Interviewer: This site on an ASCH domain-containing protein from the TACK group mixes greasy side chains with positive charges. How does an antibody Fv cover the former without stranding the latter?

The target sequence: MPTFLAKKEVFIWLMQGKKTIDVRKGNPQRGGTIQFICGPHRLLLRVVETQSGRLSDVIRPDNFRQVIPSATSVDDAVAYLRRIYGVYDGVFTAYTVAP

The starting Fv: VH: QVQLVQSGAEVKKPGASVKVSCKASGYTFDDYNISWVRQAPGQGLEWMGVIDSVDNTAYAQKLQGRVTMTTDTSTSTAYMELRSLRSDDTAVYYCARLKDSAADVWGQGTTVTVSS VL: DIQMTQSPSSLSASVGDRVTITCRASEDIDNYLSWYQQKPGKAPKLLIYAASTLQTGVPSRFSGSGSGTDFTLTISSLQPEDFATYYCQQFQPPFTFGQGTKLEIK

A model of the two together, with the target as the first chain:
Amino acid sequence: MPTFLAKKEVFIWLMQGKKTIDVRKGNPQRGGTIQFICGPHRLLLRVVETQSGRLSDVIRPDNFRQVIPSATSVDDAVAYLRRIYGVYDGVFTAYTVAP
Amino acid sequence: QVQLVQSGAEVKKPGASVKVSCKASGYTFDDYNISWVRQAPGQGLEWMGVIDSVDNTAYAQKLQGRVTMTTDTSTSTAYMELRSLRSDDTAVYYCARLKDSAADVWGQGTTVTVSS
Amino acid sequence: DIQMTQSPSSLSASVGDRVTITCRASEDIDNYLSWYQQKPGKAPKLLIYAASTLQTGVPSRFSGSGSGTDFTLTISSLQPEDFATYYCQQFQPPFTFGQGTKLEIK
């Protein structure tokens, strides 16, 4: 089971079900469940599917709101993730998750 | 070969701070979390906290307010700083990589001695 | 916080013995439990993760079982290099350890 730490805003989006796709650096970690952690709080979400690629491959016009609920465009969602991940230009994995 | 190499032993006075480094090699640092664990002389393992490569953290409640964990991804290095040191903070401090809900690779440990 | 209670706290055994160490969680932790071996002056070494999965390079005489709250580490035939302290750890925050089990030569 992967353990993913999250910023408070991101964790709230996951709890609300507004965010259903979580994008992380690297190749897919194995497991049918992800443990999300924000401080003392945890949330278990089931992995529905994974997709790996460059950031531009995994964030698309059809999914960017599920990645970053506050985003108004793909570019806006990418900019949000760039503030977190910087200029890293390797593999990202998108985890589609559900309760 | 996956390896975590920690900074050297430290001797501190009560009230001081200590910052231990943990340099990773042989894997993609950004892919995994780093956990910090300490062990007082003759005692068991005590979990201190966990950090990811973008500096999200979760700390043991006992240490909340005294501990700060950070990373520098350009050097593949994790850091743990413990402030307001007390004699009961004397311990060996370990970093460990978390993979598959397990600490699968450990640093060699850093001895911190807090003496009045 | 989830408390992890190991039994026994210490144990004397002979080479060739079958050894069983238990770990009990104060709450259901599913199978998110790992076992470590630690020798004096050394870092802990992962033996078992996900309650029962043997870590690569660990001898097959080590096995783990259990789920929920009750977990067991078994050494089927004790070897001289197995005399150490053993710890369980659970992986719901905070990621607490058991207090340890010291395995000594008889």

Designer: All the structures and binding effects here come from prediction, not laboratory measurement. H: and L: mark the binder's heavy and light chains, each numbered sequentially. Unprefixed residues are the target's.

Interviewer: The first round pairs H:I51V with L:F95I. H:Ile51 grazes Leu5, and L:Phe95 rests on Ile37. How does predicted affinity change?

Designer: It probably falls. H:Val51 still grazes Leu5, but L:Ile95 finds no steady partner. Despite new contacts with Thr3 elsewhere, losing the ring's reach to Ile37 may be the cost.

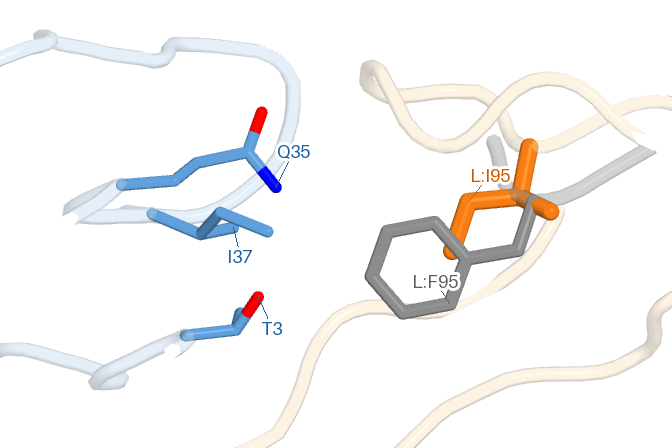
L:F95I near Thr3, Gln35 and Ile37, with the old side chain gray, the new one orange and target residues blue. The close-ups each come from a single predicted structure, whose polar contacts are dashed; the discussion ignores those that don't recur across predictions.

Interviewer: Next are H:N56Y, H:S101W and L:Q92T. H:Asn56 touches Leu5 and hydrogen-bonds to Lys7, H:Ser101 bonds to Met1's backbone, and L:Gln92 lies against Arg42 and bonds to it. Does affinity stay intact?

Designer: No, predicted affinity drops sharply, and the pose shifts. H:Tyr56 covers Leu5 and Ala6, H:Trp101 only brushes Arg42, and L:Thr92 has no lasting contact. Losing those hydrogen bonds together probably unseats the binder.

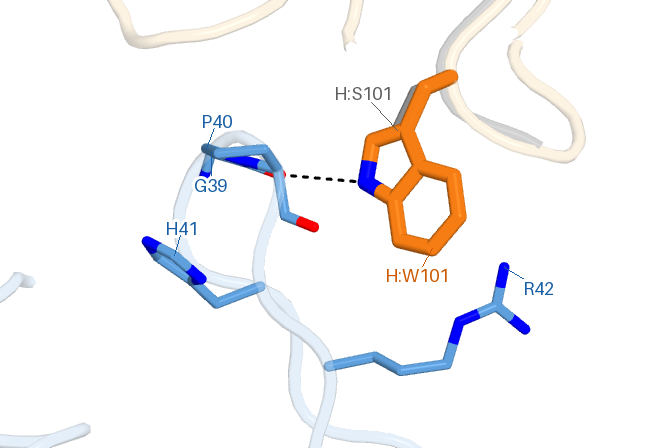
H:S101W near Gly39, Pro40, His41 and Arg42, with the old binder laid onto the new pose.

Interviewer: H:Val54 sits against Ile84 and Tyr85, and L:Pro93 against Ile37 and Arg42. True or false: H:V54D with L:P93F would outperform the best design so far.

Designer: True, as predicted, so both carry forward. H:Asp54 keeps those helix contacts and adds a salt bridge to Lys25, which H:Ser53 now also bonds. L:Phe93 spreads over Ile37, Pro40 and Arg42, with backbone hydrogen bonds to Gln35 and Arg42, though L:Gln92 loses its bond. Charge pairing or aromatic coverage could each contribute.

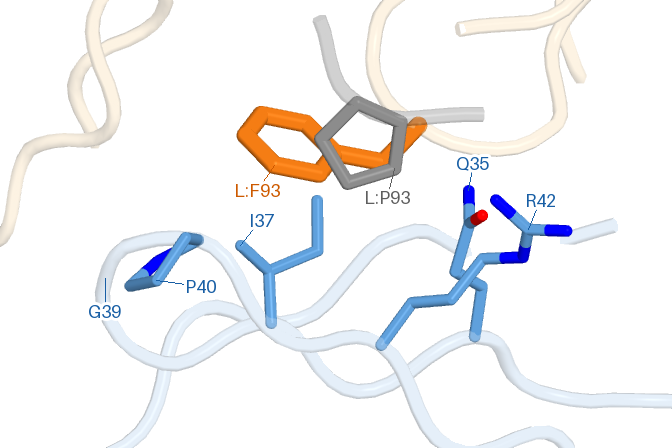
L:P93F near Gln35, Ile37, Gly39, Pro40 and Arg42.

Interviewer: H:Tyr32 leans on Gln29, and H:Asn33 bonds to Thr3's backbone. Good or bad for binding: H:Y32P with H:N33Q?

Designer: Bad, by prediction. H:Gln33 keeps the bond, but H:Pro32 loses Gln29, and H:Asp30 gives up its salt bridge to Lys25. Proline's restricted backbone may bend this loop unhelpfully.

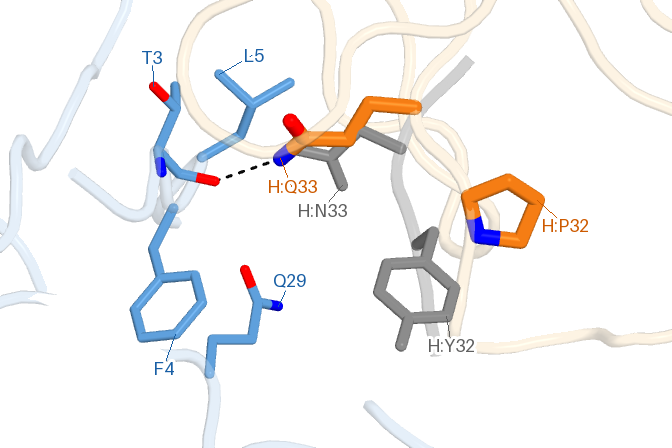
H:N33Q and H:Y32P near Thr3, Phe4, Leu5 and Gln29.

Interviewer: H:Asp30 pairs with Lys25 and touches Tyr88, while H:Asp52 skims Leu5 and Arg24. Does H:D30A with H:D52G make a better binder?

Designer: No, a poorer one is predicted. H:Ala30 loses contact, and H:Gly52 only skims Leu5. H:Asp54 switches from Lys25 to Arg24, and H:Ser53 also releases Lys25. Dismantling the network around that lysine is the likely cost.

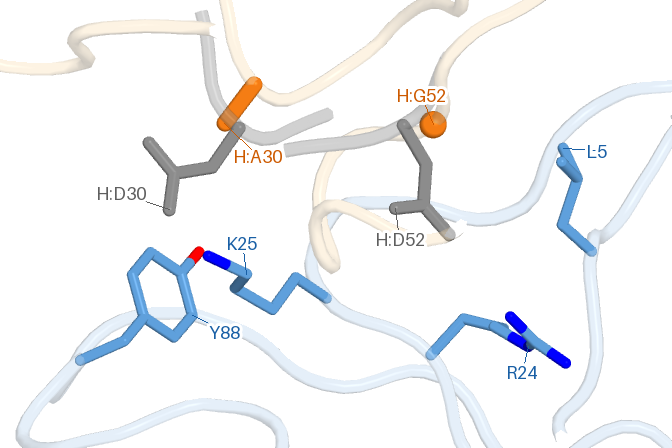
H:D30A and H:D52G near Leu5, Arg24, Lys25 and Tyr88.

Interviewer: H:Asp100 lightly touches Met1, Gln29 and Arg30. What does H:D100S do to affinity?

Designer: Predicted affinity stays about level, so the change is not kept. H:Ser100 bonds to Arg30's backbone and, through its own backbone, to Gln29. Such bonds may merely replace ones with water.

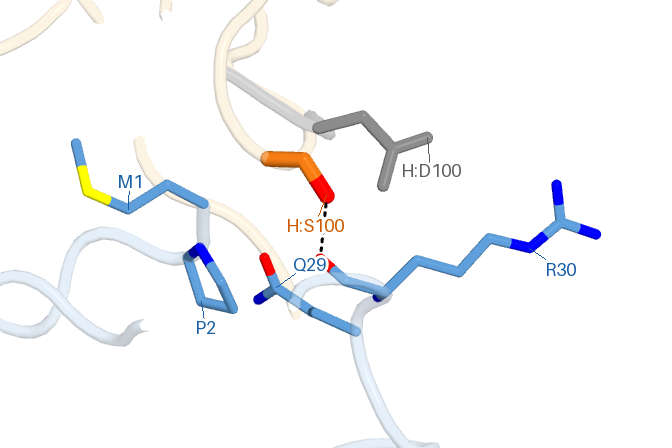
H:D100S near Met1, Pro2, Gln29 and Arg30.

Interviewer: L:Gln92 now just brushes Met1, Gln35, Arg42 and Leu44. Does L:Q92L leave affinity intact?

Designer: Predicted affinity actually increases, and the change stays. L:Leu92 settles against Leu44. A hydrophobic side chain probably suits that neighbour better than an amide without a hydrogen-bond partner.

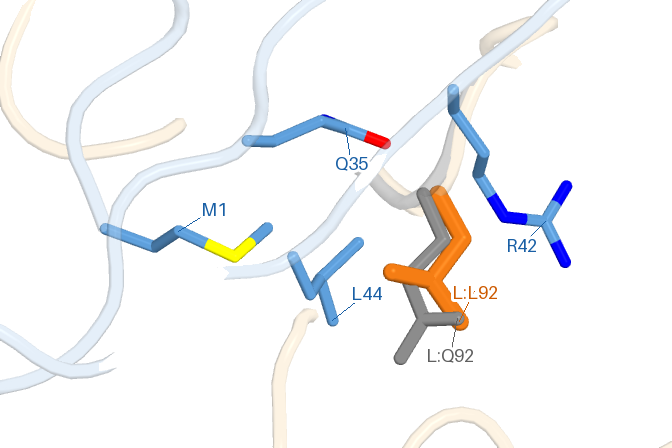
L:Q92L near Met1, Gln35, Arg42 and Leu44.

Interviewer: H:Asp54 engages Lys25 and Tyr85, and L:Leu92 meets Leu44. True or false: H:D54V with L:L92F would beat the best design so far.

Designer: False, it is predicted to underperform. H:Val54 touches Ile84 and Tyr85 without the salt bridge, while L:Phe92 reaches Met1, Arg42 and Leu44. H:Asp30 and H:Asp31 lose contacts around Lys25 and Tyr88. That loosening may matter, but either change could be responsible.

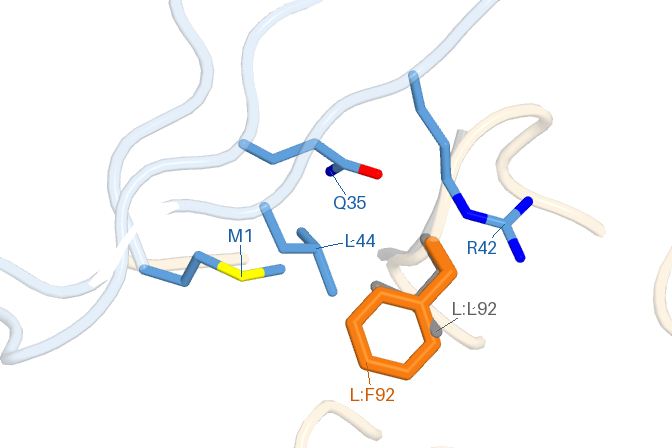
L:L92F near Met1, Gln35, Arg42 and Leu44.

Interviewer: H:Asn56 contacts Leu5 and bonds to Lys7. L:Phe93 covers Ile37, Pro40 and Arg42, bonding to Gln35 and Arg42. Good or bad: H:N56T with L:F93P?

Designer: Very bad, the prediction says. H:Thr56 keeps Leu5 and the Lys7 bond. L:Pro93 touches Gln35, Ile37 and Arg42 but loses Pro40 and its backbone bonds, and L:Leu92 leaves Leu44. The light-chain losses look the likelier cause.

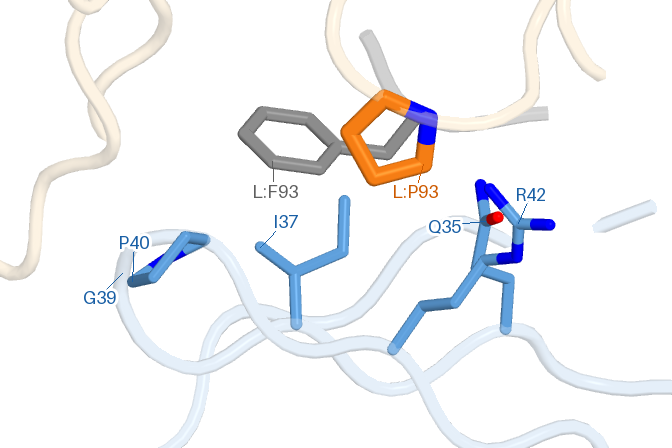
L:F93P near Gln35, Ile37, Gly39, Pro40 and Arg42.

Interviewer: H:Thr57 makes only glancing contact with Leu5. Is the H:T57A version a better binder?

Designer: No, they are predicted to be on par, and threonine stays. H:Ala57 is just as peripheral, so this side chain probably contributes little.

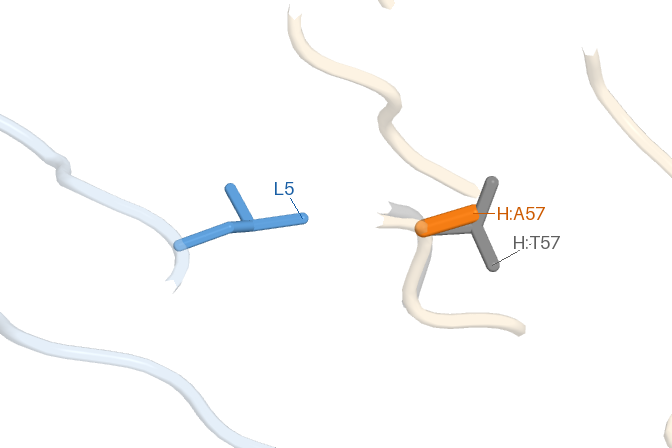
H:T57A beside Leu5.

Interviewer: Now L:F93P alone, replacing the residue that covers Ile37, Pro40 and Arg42. How does affinity respond?

Designer: Predicted affinity falls steeply. L:Pro93 touches just Gln35 and Ile37, without the backbone bonds, and L:Leu92 again leaves Leu44. This isolates the position. Proline lacks both phenylalanine's reach and a backbone NH, which probably explains the loss.

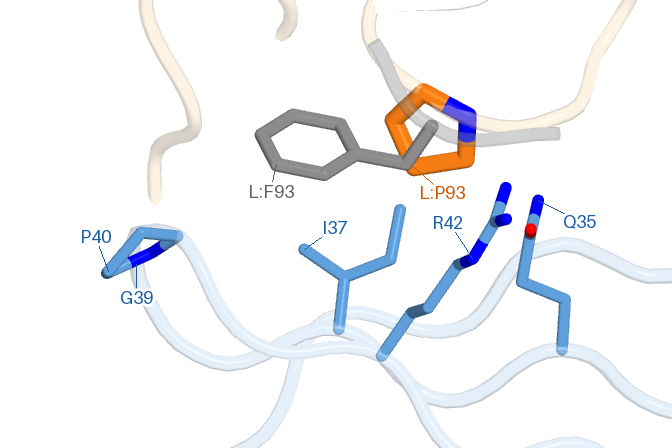
L:F93P beside Gln35, Ile37, Gly39, Pro40 and Arg42.

Interviewer: H:Ala58 sits at the fringe of Leu5, Ile37 and Gly39. Is affinity preserved with H:A58L?

Designer: No, predicted affinity drops heavily. H:Leu58 presses against all three, and new hydrogen bonds appear elsewhere, yet L:Phe93 slips off Arg42. The larger side chain may crowd the patch that the phenylalanine uses. More contact need not mean a better fit.

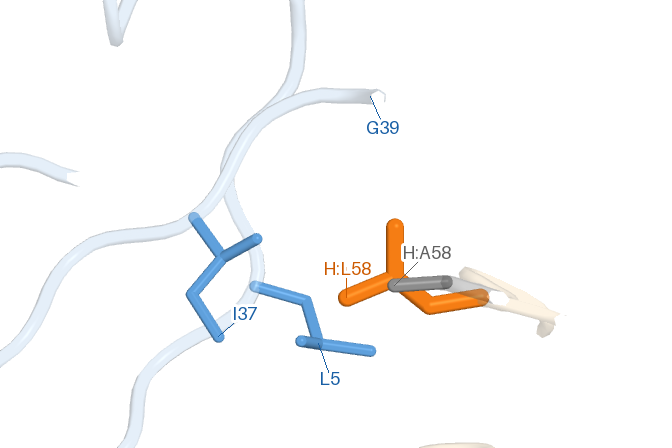
H:A58L near Leu5, Ile37 and Gly39.

Interviewer: H:Asp31 touches Gly26 and bonds to Tyr88, while H:Asp54 engages Lys25 and Tyr85. True or false: H:D31E with H:D54I would outperform the best design so far.

Designer: False, they tie in the prediction, so neither is kept. H:Glu31 stays on Gly26 and swaps the Tyr88 bond for a backbone bond to Gln29. H:Ile54 lies against Ile84 and Tyr85. Hydrophobic contact may offset the lost salt bridge, or the two changes may cancel.

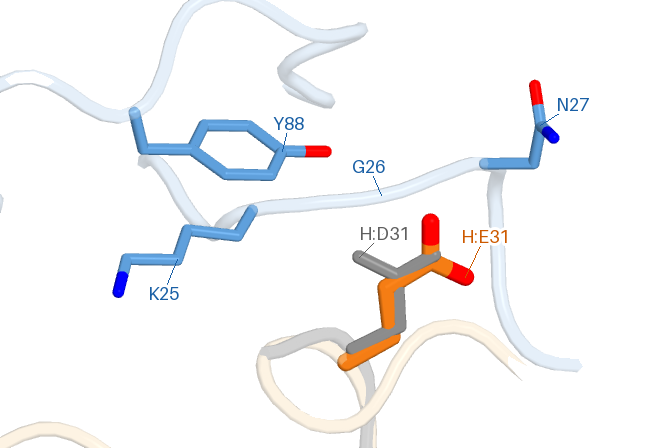
H:D31E near Lys25, Gly26, Asn27 and Tyr88.

Interviewer: H:Asp52 rests against Leu5, and L:Tyr32 against Met1. Good or bad: H:D52V with L:Y32S?

Designer: Decidedly bad, as modelled. H:Val52 retains Leu5, but L:Ser32 hardly reaches Met1. H:Asp30 and H:Asp31 also lose contacts around Lys25 and Tyr88. Uncovering the methionine and disturbing the heavy-chain loops are both plausible causes.

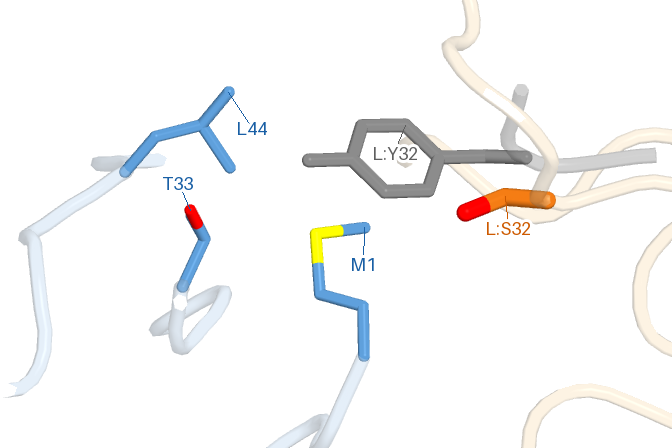
L:Y32S near Met1, Thr33 and Leu44.

Interviewer: Take H:D54V, L:Y32F and L:F93P. The old residues engage Lys25 and Tyr85, Met1, and the Gln35 to Arg42 stretch, respectively. Is this version a better binder?

Designer: No, it is predicted to be far poorer. L:Phe32 keeps Met1, and H:Val54 meets the helix without the salt bridge. L:Pro93 retains Ile37 and a backbone bond to Arg42, but loses Pro40 and the Gln35 bond. Given its effect alone, the proline could account for much of this.

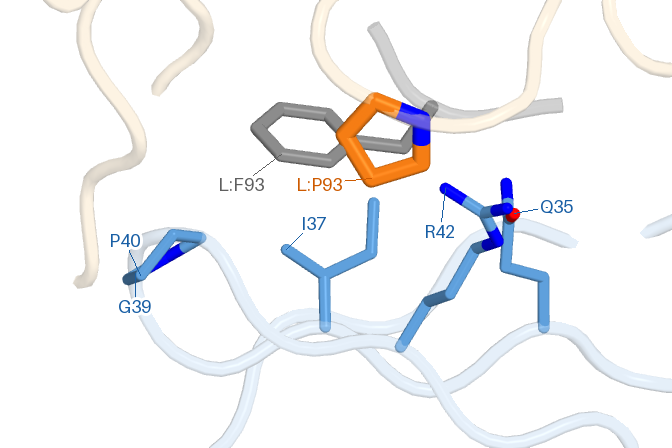
L:F93P with Gln35, Ile37, Gly39, Pro40 and Arg42.

Interviewer: Next come H:D31E, H:S53A and H:T57A. H:Asp31 contacts Gly26 and Tyr88, H:Ser53 bonds to Lys25, and H:Thr57 skims Leu5. How does affinity change?

Designer: Predicted affinity rises, and all three carry forward. H:Glu31 keeps Gly26 and the Tyr88 bond, H:Ala53 only grazes Lys25, and H:Ala57 still skims Leu5. The contacts do not explain the gain, though they suggest the serine's bond is dispensable.

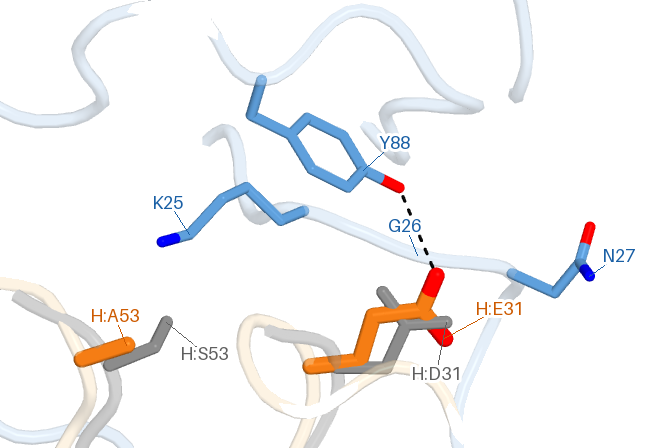
H:D31E and H:S53A near Lys25, Gly26, Asn27 and Tyr88.

Interviewer: H:Tyr32 now only brushes Gln29, and H:Asp52 only brushes Leu5. Does H:Y32V with H:D52L leave affinity intact?

Designer: No, a large drop is predicted. H:Val32 has no steady contact, and H:Leu52 skims Leu5 and Arg24. H:Asp54 loses its Lys25 salt bridge, its Ile84 contact and a backbone bond to Lys7. One or both old residues may help position the loops.

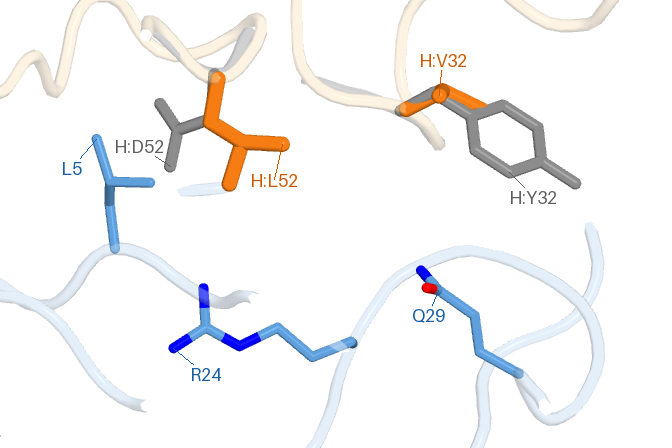
H:D52L and H:Y32V near Leu5, Arg24 and Gln29.

Interviewer: H:Glu31 contacts Gly26 and Tyr88, and L:Phe93 spans Gln35 to Arg42. True or false: H:E31D with L:F93P would outperform the best design so far.

Designer: False, it is predicted to fall far short. H:Asp31 keeps both contacts. L:Pro93 touches Gln35, Ile37 and Arg42 but loses Pro40 and the backbone bonds, again pointing to the proline.

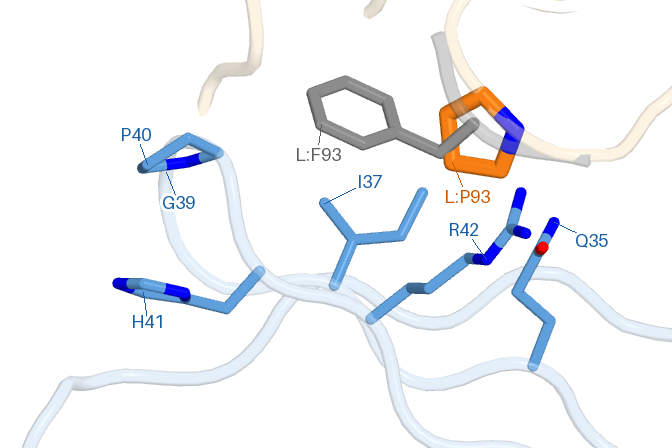
L:F93P near Gln35, Ile37, Gly39, Pro40, His41 and Arg42.

Interviewer: Which design comes out best overall?

Designer: The one carrying H:D31E, H:S53A, H:V54D, H:T57A, L:Q92L and L:P93F. It is predicted to bind far better than the start, with a confidently modelled interface.

Its sequence: VH: QVQLVQSGAEVKKPGASVKVSCKASGYTFDEYNISWVRQAPGQGLEWMGVIDADDNAAYAQKLQGRVTMTTDTSTSTAYMELRSLRSDDTAVYYCARLKDSAADVWGQGTTVTVSS VL: DIQMTQSPSSLSASVGDRVTITCRASEDIDNYLSWYQQKPGKAPKLLIYAASTLQTGVPSRFSGSGSGTDFTLTISSLQPEDFATYYCQQFLFPFTFGQGTKLEIK

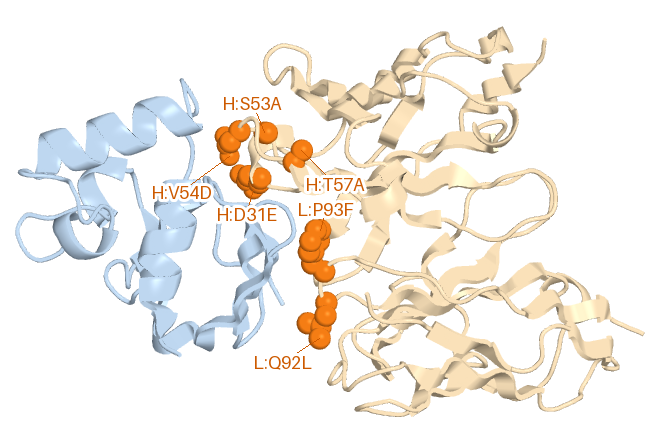
The whole final complex, with the target pale blue, the binder pale orange and the side chains that differ from the start as orange spheres.

Interviewer: What does this target want from a binder?

Designer: The predictions most clearly favor hydrophobic coverage from the light chain's third binding loop. That means aromatic L:Phe93 over Ile37, Pro40 and Arg42, with backbone bonds to Gln35 and Arg42, and aliphatic L:Leu92 against Leu44. Rings also sit at L:Phe95 on Ile37 and L:Tyr32 on Met1, though their roles are never isolated.

On the heavy chain, they favor acidic residues around Lys25 and Tyr88: H:Asp30, H:Glu31 and H:Asp54, although isoleucine at H:54 ties when paired with H:D31E. H:Asn33, H:Asn56 and H:Ser101 supply hydrogen bonds to Thr3, Lys7 and Met1.

They argue against proline at L:93 and bulk at H:58. Replacing H:Tyr32 or H:Asp52 also looks risky, since every such variant is predicted to bind worse, though always alongside another change.